Stage 0 sporulation protein A, or Spo0A, is the regulator that starts spore formation in many bacteria. The target here came from Eubacteriales and may be a single domain of the protein. Its binding site was a mostly helical surface with a few loop residues.

Target sequence: MKNMIFDTSAEMTDIYDLLLRLGVTANYIGFFHTAFAVHLAIQEPERLLLVTKCLYPEVAGQYQTNWSCVERNIRMIAEIAWNRSRPFLEELARRPLMDRPKASEFLAILAAYLLPRQYGDT

The binder was an antibody Fv, numbered here sequentially along each chain.

Starting sequences: VH: EVQLVQSGAEVKKPGSSVKVSCKASGYTLSDYFLSWVRQAPGQGLEWMGEIYQNIDFTYYAQKFQGRVTITADESTSTAYMELSSLRSEDTAVYYCARESFFSLPLEYWGQGTLVTVSS VL: NFMLTQPHSVSESPGKTVTISCTRSSGRIRRRFLQWYQQRPGSAPTTVIYRGSNRPSGVPDRFSGSIDSSSNSASLTISGLKTEDEADYYCQSQERILSPPVFGGGTKLTVL

Computed backbone of the complex, before any changes:
């Protein structure tokens, strides 16, 4: 069994804590894929417009896999969060969610919650 | 509408225990962090610990570790804080408080429960 | 682990402006996790500022909050002081989403 390496930066720990709050634990490989994808989206939000061409391949490179596996793993994390913590997920999205969010929509919800922290603190 | 209603005031002897209840309405108890905060007469707010049942999580401030137990009963929508080995300096008003959305401020507070420890 | 330091008390006349400081002892003050609570005698605390500068619904706009990164501190400013503003004020922060909250020692505001 390979344990994923936790990044101890303040930004990454905020992302990890958010996923844990949504009922997603680090025993899923998708936890780390999702956290890193959100990290990249915070750095350059335009990556969310190009998930299959930019975002997922970048995550796949980091974890030595392919972009379709990355998407599937993030989709599973979104499903876990939806099933365990739908009210919190809707609060983060600031709207009711008619269906389980797609992987890219889930990433956008998490990134949007965290984005003001990088620009609001001085 | 979120409400937190606590049990009534108690007078206890040193060395005994107290169990304060906090009945939640207007939301599902297990979905949010619920904290216990106390305030001795003329003193500041002191965080004691929290519970979040969605992931079976409890955490206690180090000062109270070993003396405090925080539990919750989803079927009655009621949380409990038990403090053992009471001393006179445990005389305080005890509050339960629920987080706001996004794990932010302690937004909803119970009315407080005065616990007096005297011989 | 960090502490939040507030002045013990402040006083000011009705109609005037008061500022209450809150200084973090170690690590960088985090705007997202910076709240101010008002506690009137005999009552539970209520939030007057969250996330450094935001007012909850029902809090008058004469309450304002700010962060000064250079001094690693937050300030609660109350303008147009009213006698009903006489209360204890607590700042509160935390390091992470899942970290326990830390309270400042509290400031007693007297309106003379």
């Amino acid at each position: 069994m390979k344990n994923m390496i936790f990044d101890t930066s303040a930004e990454m720990t905020d992302i990890y804590d958010l996923l844990l709050r949504l009922g997603v634990t680090a025993n899923y490989i998708g936890f780390f894929h999702t956290a890193f994808a959100v990290h990249l989206a915070i750095q350059e939000p335009e990556r969310l417009l190009l998930v299959t061409k930019c975002l997922y391949p970048e995550v796949a490179g980091q974890y030595q896999t392919n972009w379709s596996c990355v998407e599937r793993n993030i989709r599973m994390i979104a499903e876990i969060a939806w099933n365990r913590s739908r009210p919190f997920l809707e609060e983060l999205a600031r709207r009711p969610l008619m269906d389980r969010p797609k992987a890219s929509e889930f990433l956008a919800i998490l990134a949007a919650y965290l984005l003001p922290r990088q620009y609001g603190d001085t | 509408e979120v409400q937190l209603v606590q049990s009534g005031a108690e007078v206890k002897k040193p060395g005994s225990s107290v169990k304060v209840s906090c009945k939640a309405s207007g939301y599902t108890l297990s979905d949010y962090f619920l904290s216990w905060v106390r305030q001795a007469p003329g003193q500041g707010l002191e965080w004691m610990g929290e519970i979040y049942q969605n992931i079976d999580f409890t955490y206690y401030a180090q000062k109270f570790q070993g003396r405090v137990t925080i539990t919750a009963d989803e079927s009655t929508s009621t949380a409990y804080m038990e403090l053992s080995s009471l001393r006179s300096e445990d005389t305080a008003v005890y509050y339960c408080a629920r987080e706001s959305f996004f794990s932010l401020p302690l937004e909803y507070w119970g009315q407080g429960t005065l616990v007096t420890v005297s011989s | 682990n960090f502490m939040l330091t507030q002045p013990h008390s402040v006083s000011e006349s009705p109609g005037k402006t008061v500022t209450i400081s809150c200084t973090r002892s170690s690590g960088r003050i985090r705007r997202r996790f910076l709240q101010w609570y008002q506690q009137r005698p005999g009552s539970a605390p209520t939030t007057v500022i969250y996330r450094g500068s935001n007012r909850p619904s029902g809090v008058p706009d004469r309450f304002s909050g700010s962060i000064d990164s250079s001094s690693n501190s937050a300030s609660l400013t109350i303008s147009g002081l009213k006698t009903e503003d006489e209360a204890d004020y607590y700042c509160q922060s935390q390091e992470r989403i899942l970290s326990p909250p830390v309270f400042g020692g509290g400031t007693k505001l007297t309106v003379l």

Every structure and outcome below is a computed prediction rather than an experimental result. Each candidate was compared with the reference, the best design up to that point. Binder residues are marked heavy or light.

The first candidate carried heavy I55T in CDR-H2. The starting design could not be placed reliably on the target, so heavy Ile55 had no assignable partners. Predicted target engagement was comparable to the reference, which stayed in place. The pose remained uncertain with the smaller, polar threonine.

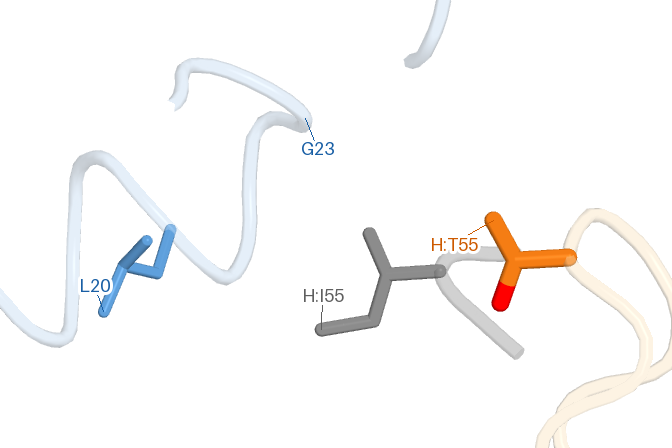
Heavy I55T near target Leu20 and Gly23, with the old side chain gray, the new one orange and target residues blue. Throughout, dashed lines are the polar contacts of just the one model drawn; the text follows the consensus of the predictions, so the two can differ.

Heavy E99D shortened an acidic CDR-H3 side chain whose contacts were likewise unknown. With this mutation, predicted affinity stayed about where it was, and the reference was retained. No dependable pose emerged to interpret.

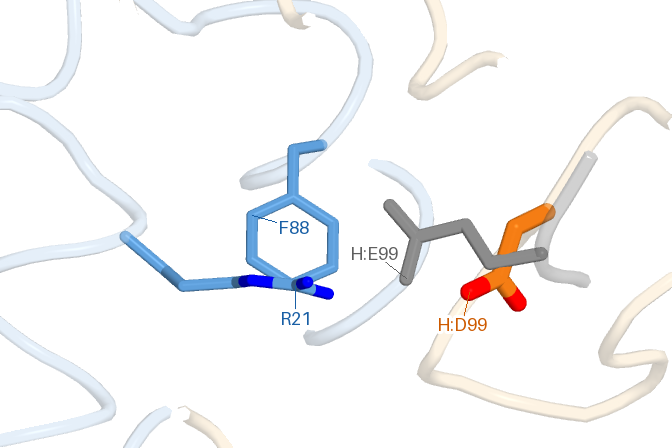
Heavy E99D with target Arg21 and Phe88.

Light R51Y exchanged a CDR-L2 arginine, also without assignable contacts, for a neutral aromatic residue. The mutation compromised predicted affinity and was dropped. The complex was too uncertain to say why.

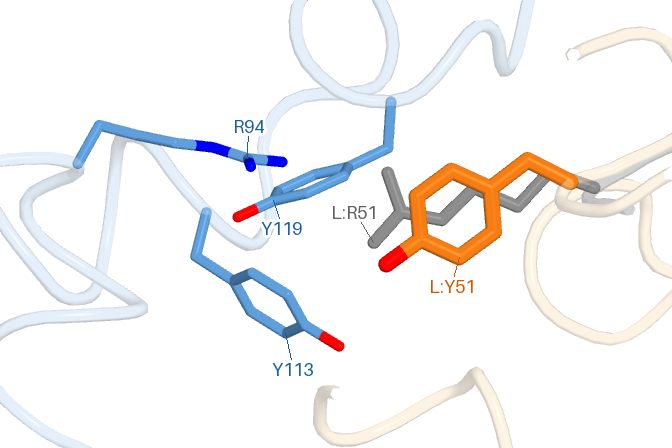
Light R51Y with target Arg94, Tyr113 and Tyr119.

Heavy N54E put a negative charge in CDR-H2, where the asparagine's partners were unresolved. Modelled engagement was reduced, so asparagine stayed. Again, there was no trustworthy pose to explain the result.

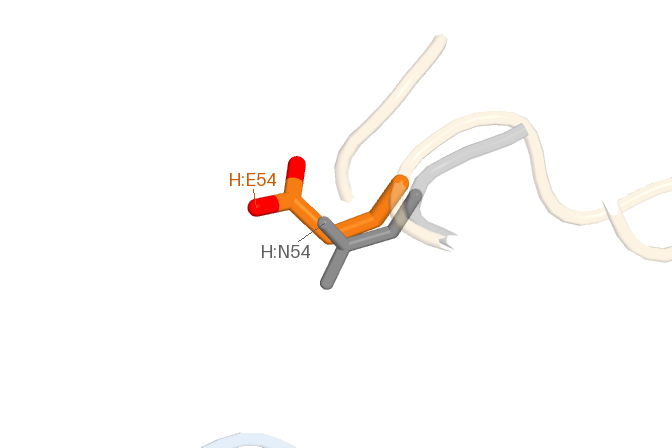
Heavy N54E, with the old binder laid onto the new pose and no target residue close enough to draw.

Heavy F101G removed a bulky CDR-H3 ring with no established contacts. Predicted affinity rose, and this candidate became the reference. The binder now had a credible pose, with heavy Gly101 grazing target Phe88 and Glu91. Losing the ring may have relieved crowding, or glycine's flexibility may have let the loop settle against the helix.

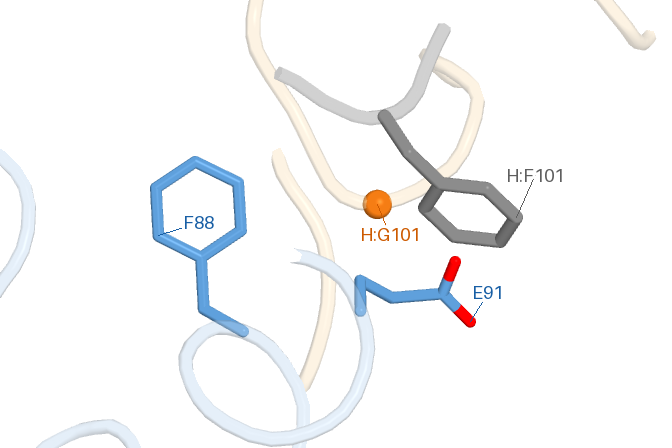
Heavy F101G with target Phe88 and Glu91.

Heavy Y32F in CDR-H1 was paired with heavy S100I in CDR-H3. Both original residues lightly touched target Glu91. The pair severely compromised predicted affinity and was discarded. The pose became uncertain again. Removing two hydroxyls near a carboxylate, or adding branched bulk, could have been responsible, but neither mutation was tested alone.

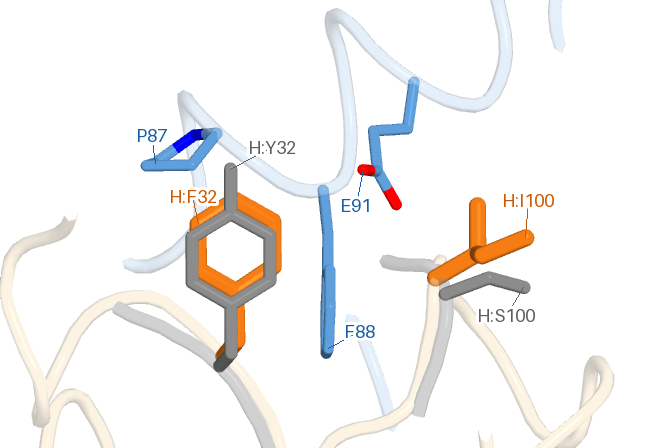
Heavy Y32F and S100I with target Pro87, Phe88 and Glu91.

Heavy F102Y added a hydroxyl to a CDR-H3 ring that brushed target Phe88, Leu92 and Tyr113. Computed engagement fell far below the reference, and phenylalanine stayed. The candidate had no reliable placement, perhaps because this largely hydrophobic patch offered the hydroxyl neither room nor a partner.

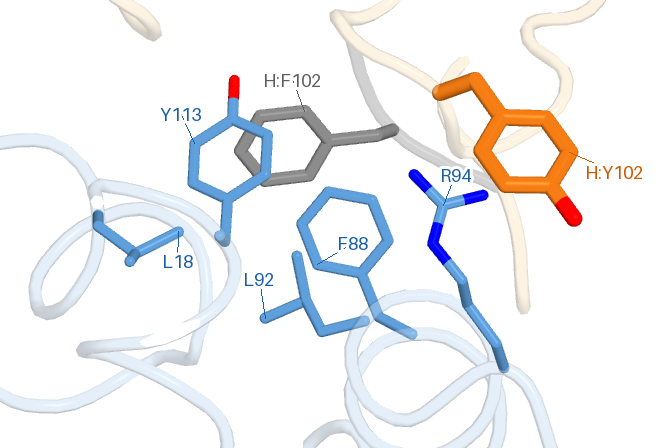
Heavy F102Y laid onto the earlier pose, with target Leu18, Phe88, Leu92, Arg94 and Tyr113.

Heavy F33Y made the same chemical change in CDR-H1, where phenylalanine rested against target Arg21 and Phe88. Predicted affinity held roughly level, so the reference stood. The tyrosine packed against target Arg21 and hydrogen-bonded to its backbone. Meanwhile, light Arg51 came close to target Arg94, and repulsion between them may have offset the new bond.

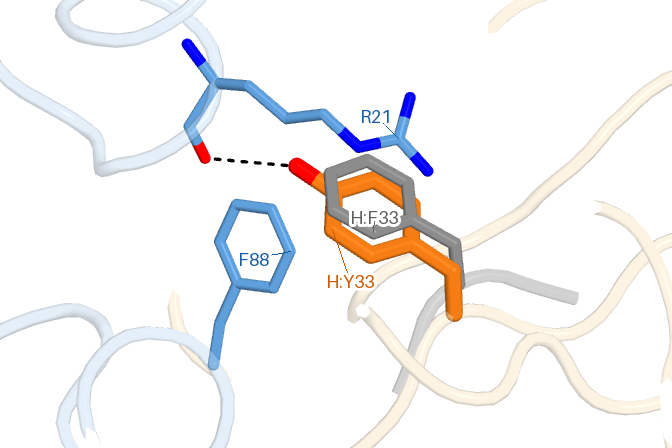
Heavy F33Y with target Arg21 and Phe88.

Heavy P105S replaced a CDR-H3 proline that made no consistent contact with the target. The mutation greatly boosted predicted affinity and was carried forward. Serine made no lasting contact either, but heavy Phe102 gained a backbone hydrogen bond to target Tyr113. Releasing proline's constraint on the backbone probably helped the loop position its other residues.

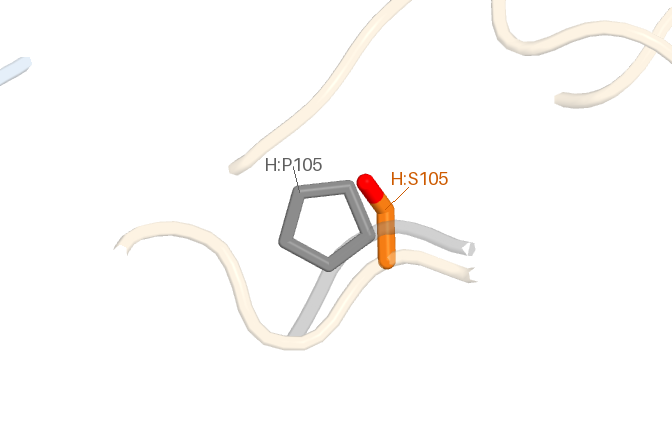
Heavy P105S, with no target residue close enough to draw.

Light R30L in CDR-L1 came with light R96A in CDR-L3. Light Arg30 had formed a salt bridge with target Asp14, while light Arg96 had bridged to target Asp17 and packed against it and Thr13. Predicted engagement was sharply reduced, and both arginines stayed.

The leucine had no stable contact, and the alanine only skimmed target Thr13, Asp14 and Asp17. Other contacts shifted too: light Arg32 picked up a salt bridge to target Asp14 but lost its hydrogen bond to the target's Tyr113 backbone. Removing two positive charges from opposite this acidic patch was the likely cost.

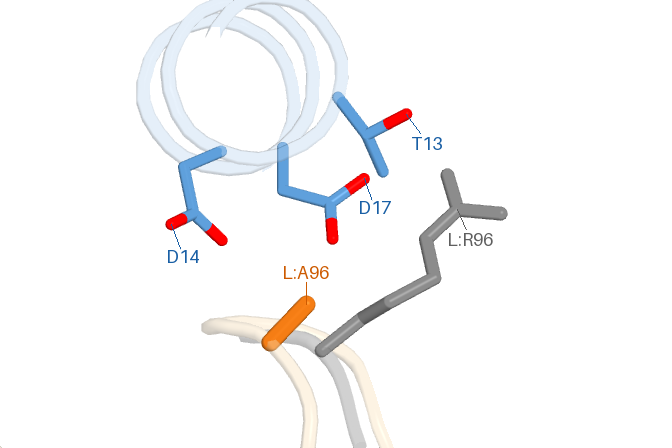
Light R96A with target Thr13, Asp14 and Asp17.

Heavy F102H was combined with light I97M in CDR-L3. Besides its backbone bond, heavy Phe102 had packed against target Glu91, Arg94 and Tyr113, while light Ile97 lay against target Asp14, Asp17, Leu18 and Arg21. With these mutations, predicted affinity fell, and neither was kept. Histidine held only the bond and packing with target Tyr113, and methionine lost the packing with target Asp14. Poorer fit at either position could explain the decline.

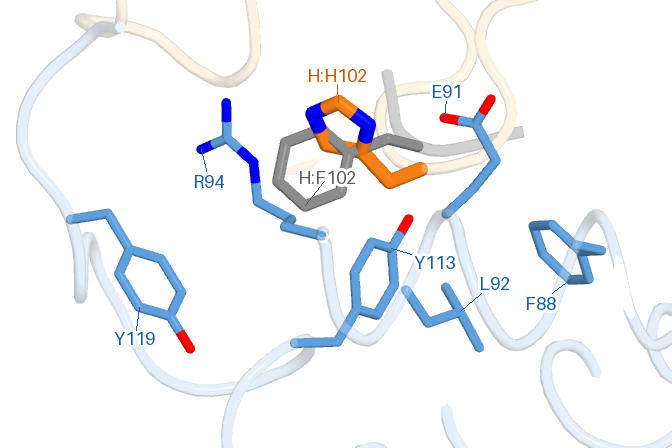
Heavy F102H with target Phe88, Glu91, Leu92, Arg94, Tyr113 and Tyr119.

Heavy R98Y changed an arginine at the base of CDR-H3 that had no persistent target contact. The mutation compromised modelled affinity and was set aside. Tyrosine gained a hydrogen bond to target Glu91, and light Arg31 gained packing against target Asp121, so the contacts did not explain the loss.

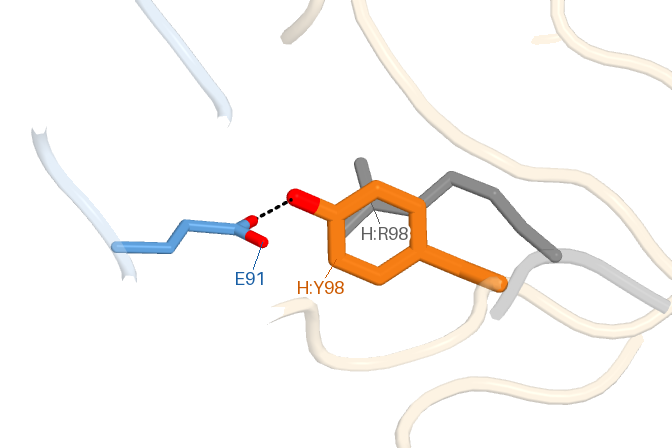
Heavy R98Y with target Glu91.

Light R96Y replaced the arginine that lay against target Thr13 and salt-bridged to target Asp17. Predicted engagement was lower than for the reference, which was retained. Tyrosine packed against target Ala10 and Thr13 but could not replace the charge pairing, and several heavy CDR-H2 contacts disappeared. Like the earlier candidate with alanine here, this suggested a preference for positive charge.

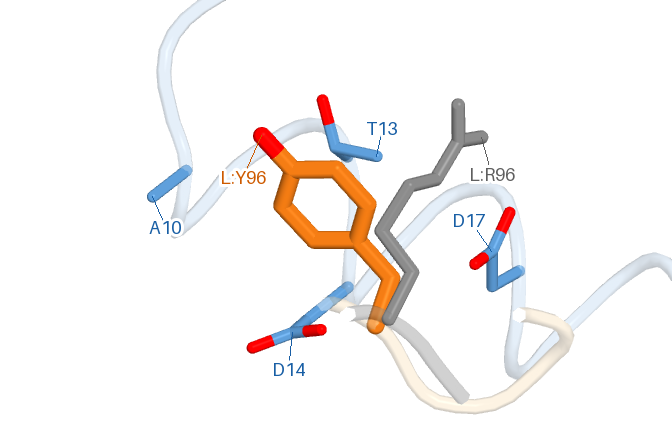
Light R96Y with target Ala10, Thr13, Asp14 and Asp17.

Heavy F33Y returned alongside light R51T. In the reference, heavy Phe33 leaned on target Arg21, and light Arg51 just reached target Tyr113. With the pair, predicted affinity rose, and both were carried forward.

The tyrosine hydrogen-bonded to the target's Arg21 backbone and packed against target Arg21 and Phe88, while the threonine had no regular partner. Heavy Leu104 also settled against target Arg21, and hydrogen bonds were gained and lost elsewhere. Removing light Arg51 may have avoided the repulsion suspected with heavy F33Y alone, but the reference had changed since then, so neither mutation could take sole credit.

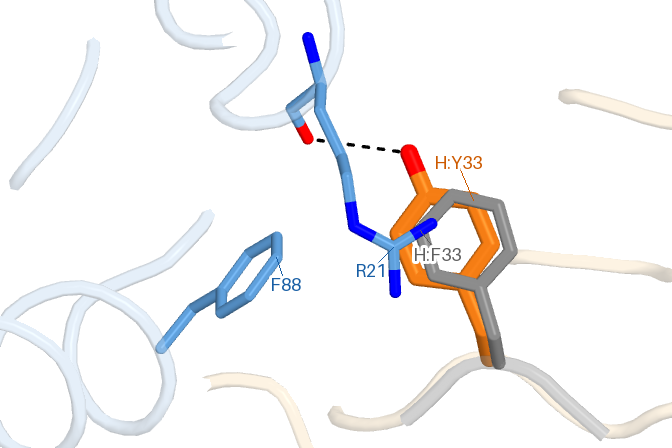
Heavy F33Y with target Arg21 and Phe88.

Heavy E99I put a hydrophobic side chain in place of a glutamate that now formed a salt bridge with target Arg21. The mutation boosted predicted affinity and joined the reference. Isoleucine made no sustained target contact, but heavy Glu50 took over the bridge. Heavy Tyr32 and Tyr52 gained packing against target Glu91 and Ser85 respectively, although CDR-H2 lost some hydrogen bonds. The original acid was plausibly dispensable because another could serve the same arginine.

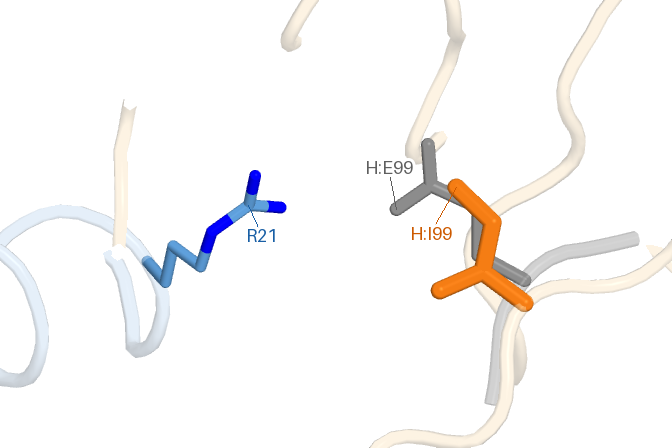
Heavy E99I with target Arg21.

That candidate was the best overall, with predicted binding far better than the start. It carried heavy F33Y, E99I, F101G and P105S, plus light R51T.

Final sequences: VH: EVQLVQSGAEVKKPGSSVKVSCKASGYTLSDYYLSWVRQAPGQGLEWMGEIYQNIDFTYYAQKFQGRVTITADESTSTAYMELSSLRSEDTAVYYCARISGFSLSLEYWGQGTLVTVSS VL: NFMLTQPHSVSESPGKTVTISCTRSSGRIRRRFLQWYQQRPGSAPTTVIYTGSNRPSGVPDRFSGSIDSSSNSASLTISGLKTEDEADYYCQSQERILSPPVFGGGTKLTVL

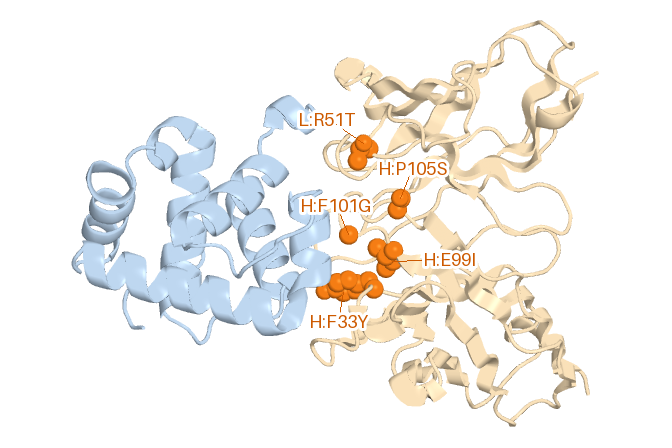
The final complex, with the target pale blue, the binder pale orange and side chains that differ from the start as orange spheres.

Against this target, the predictions favored positive side chains facing the aspartates: light Arg30, Arg96 and Arg32 paired with target Asp14, Asp17 and Asp121, respectively. Around target Arg21, they favored an acidic partner at heavy Glu50, a ring able to hydrogen-bond at heavy Tyr33, and aliphatic packing from light Ile97 and Leu98. Heavy Ile55 added packing against target Leu22, Gly23 and Arg84.

In CDR-H3, the preferred combination was hydrophobic heavy Ile99, tiny heavy Gly101 beside target Glu91, heavy Ser105 in place of proline, and the nonpolar ring of heavy Phe102 against target Arg94, Tyr113 and Tyr119. The predictions argued against a bulky ring at heavy 101, a more polar ring at heavy 102, tyrosine at heavy 98, and stripping positive charge from the light-chain residues facing target Asp14 and Asp17.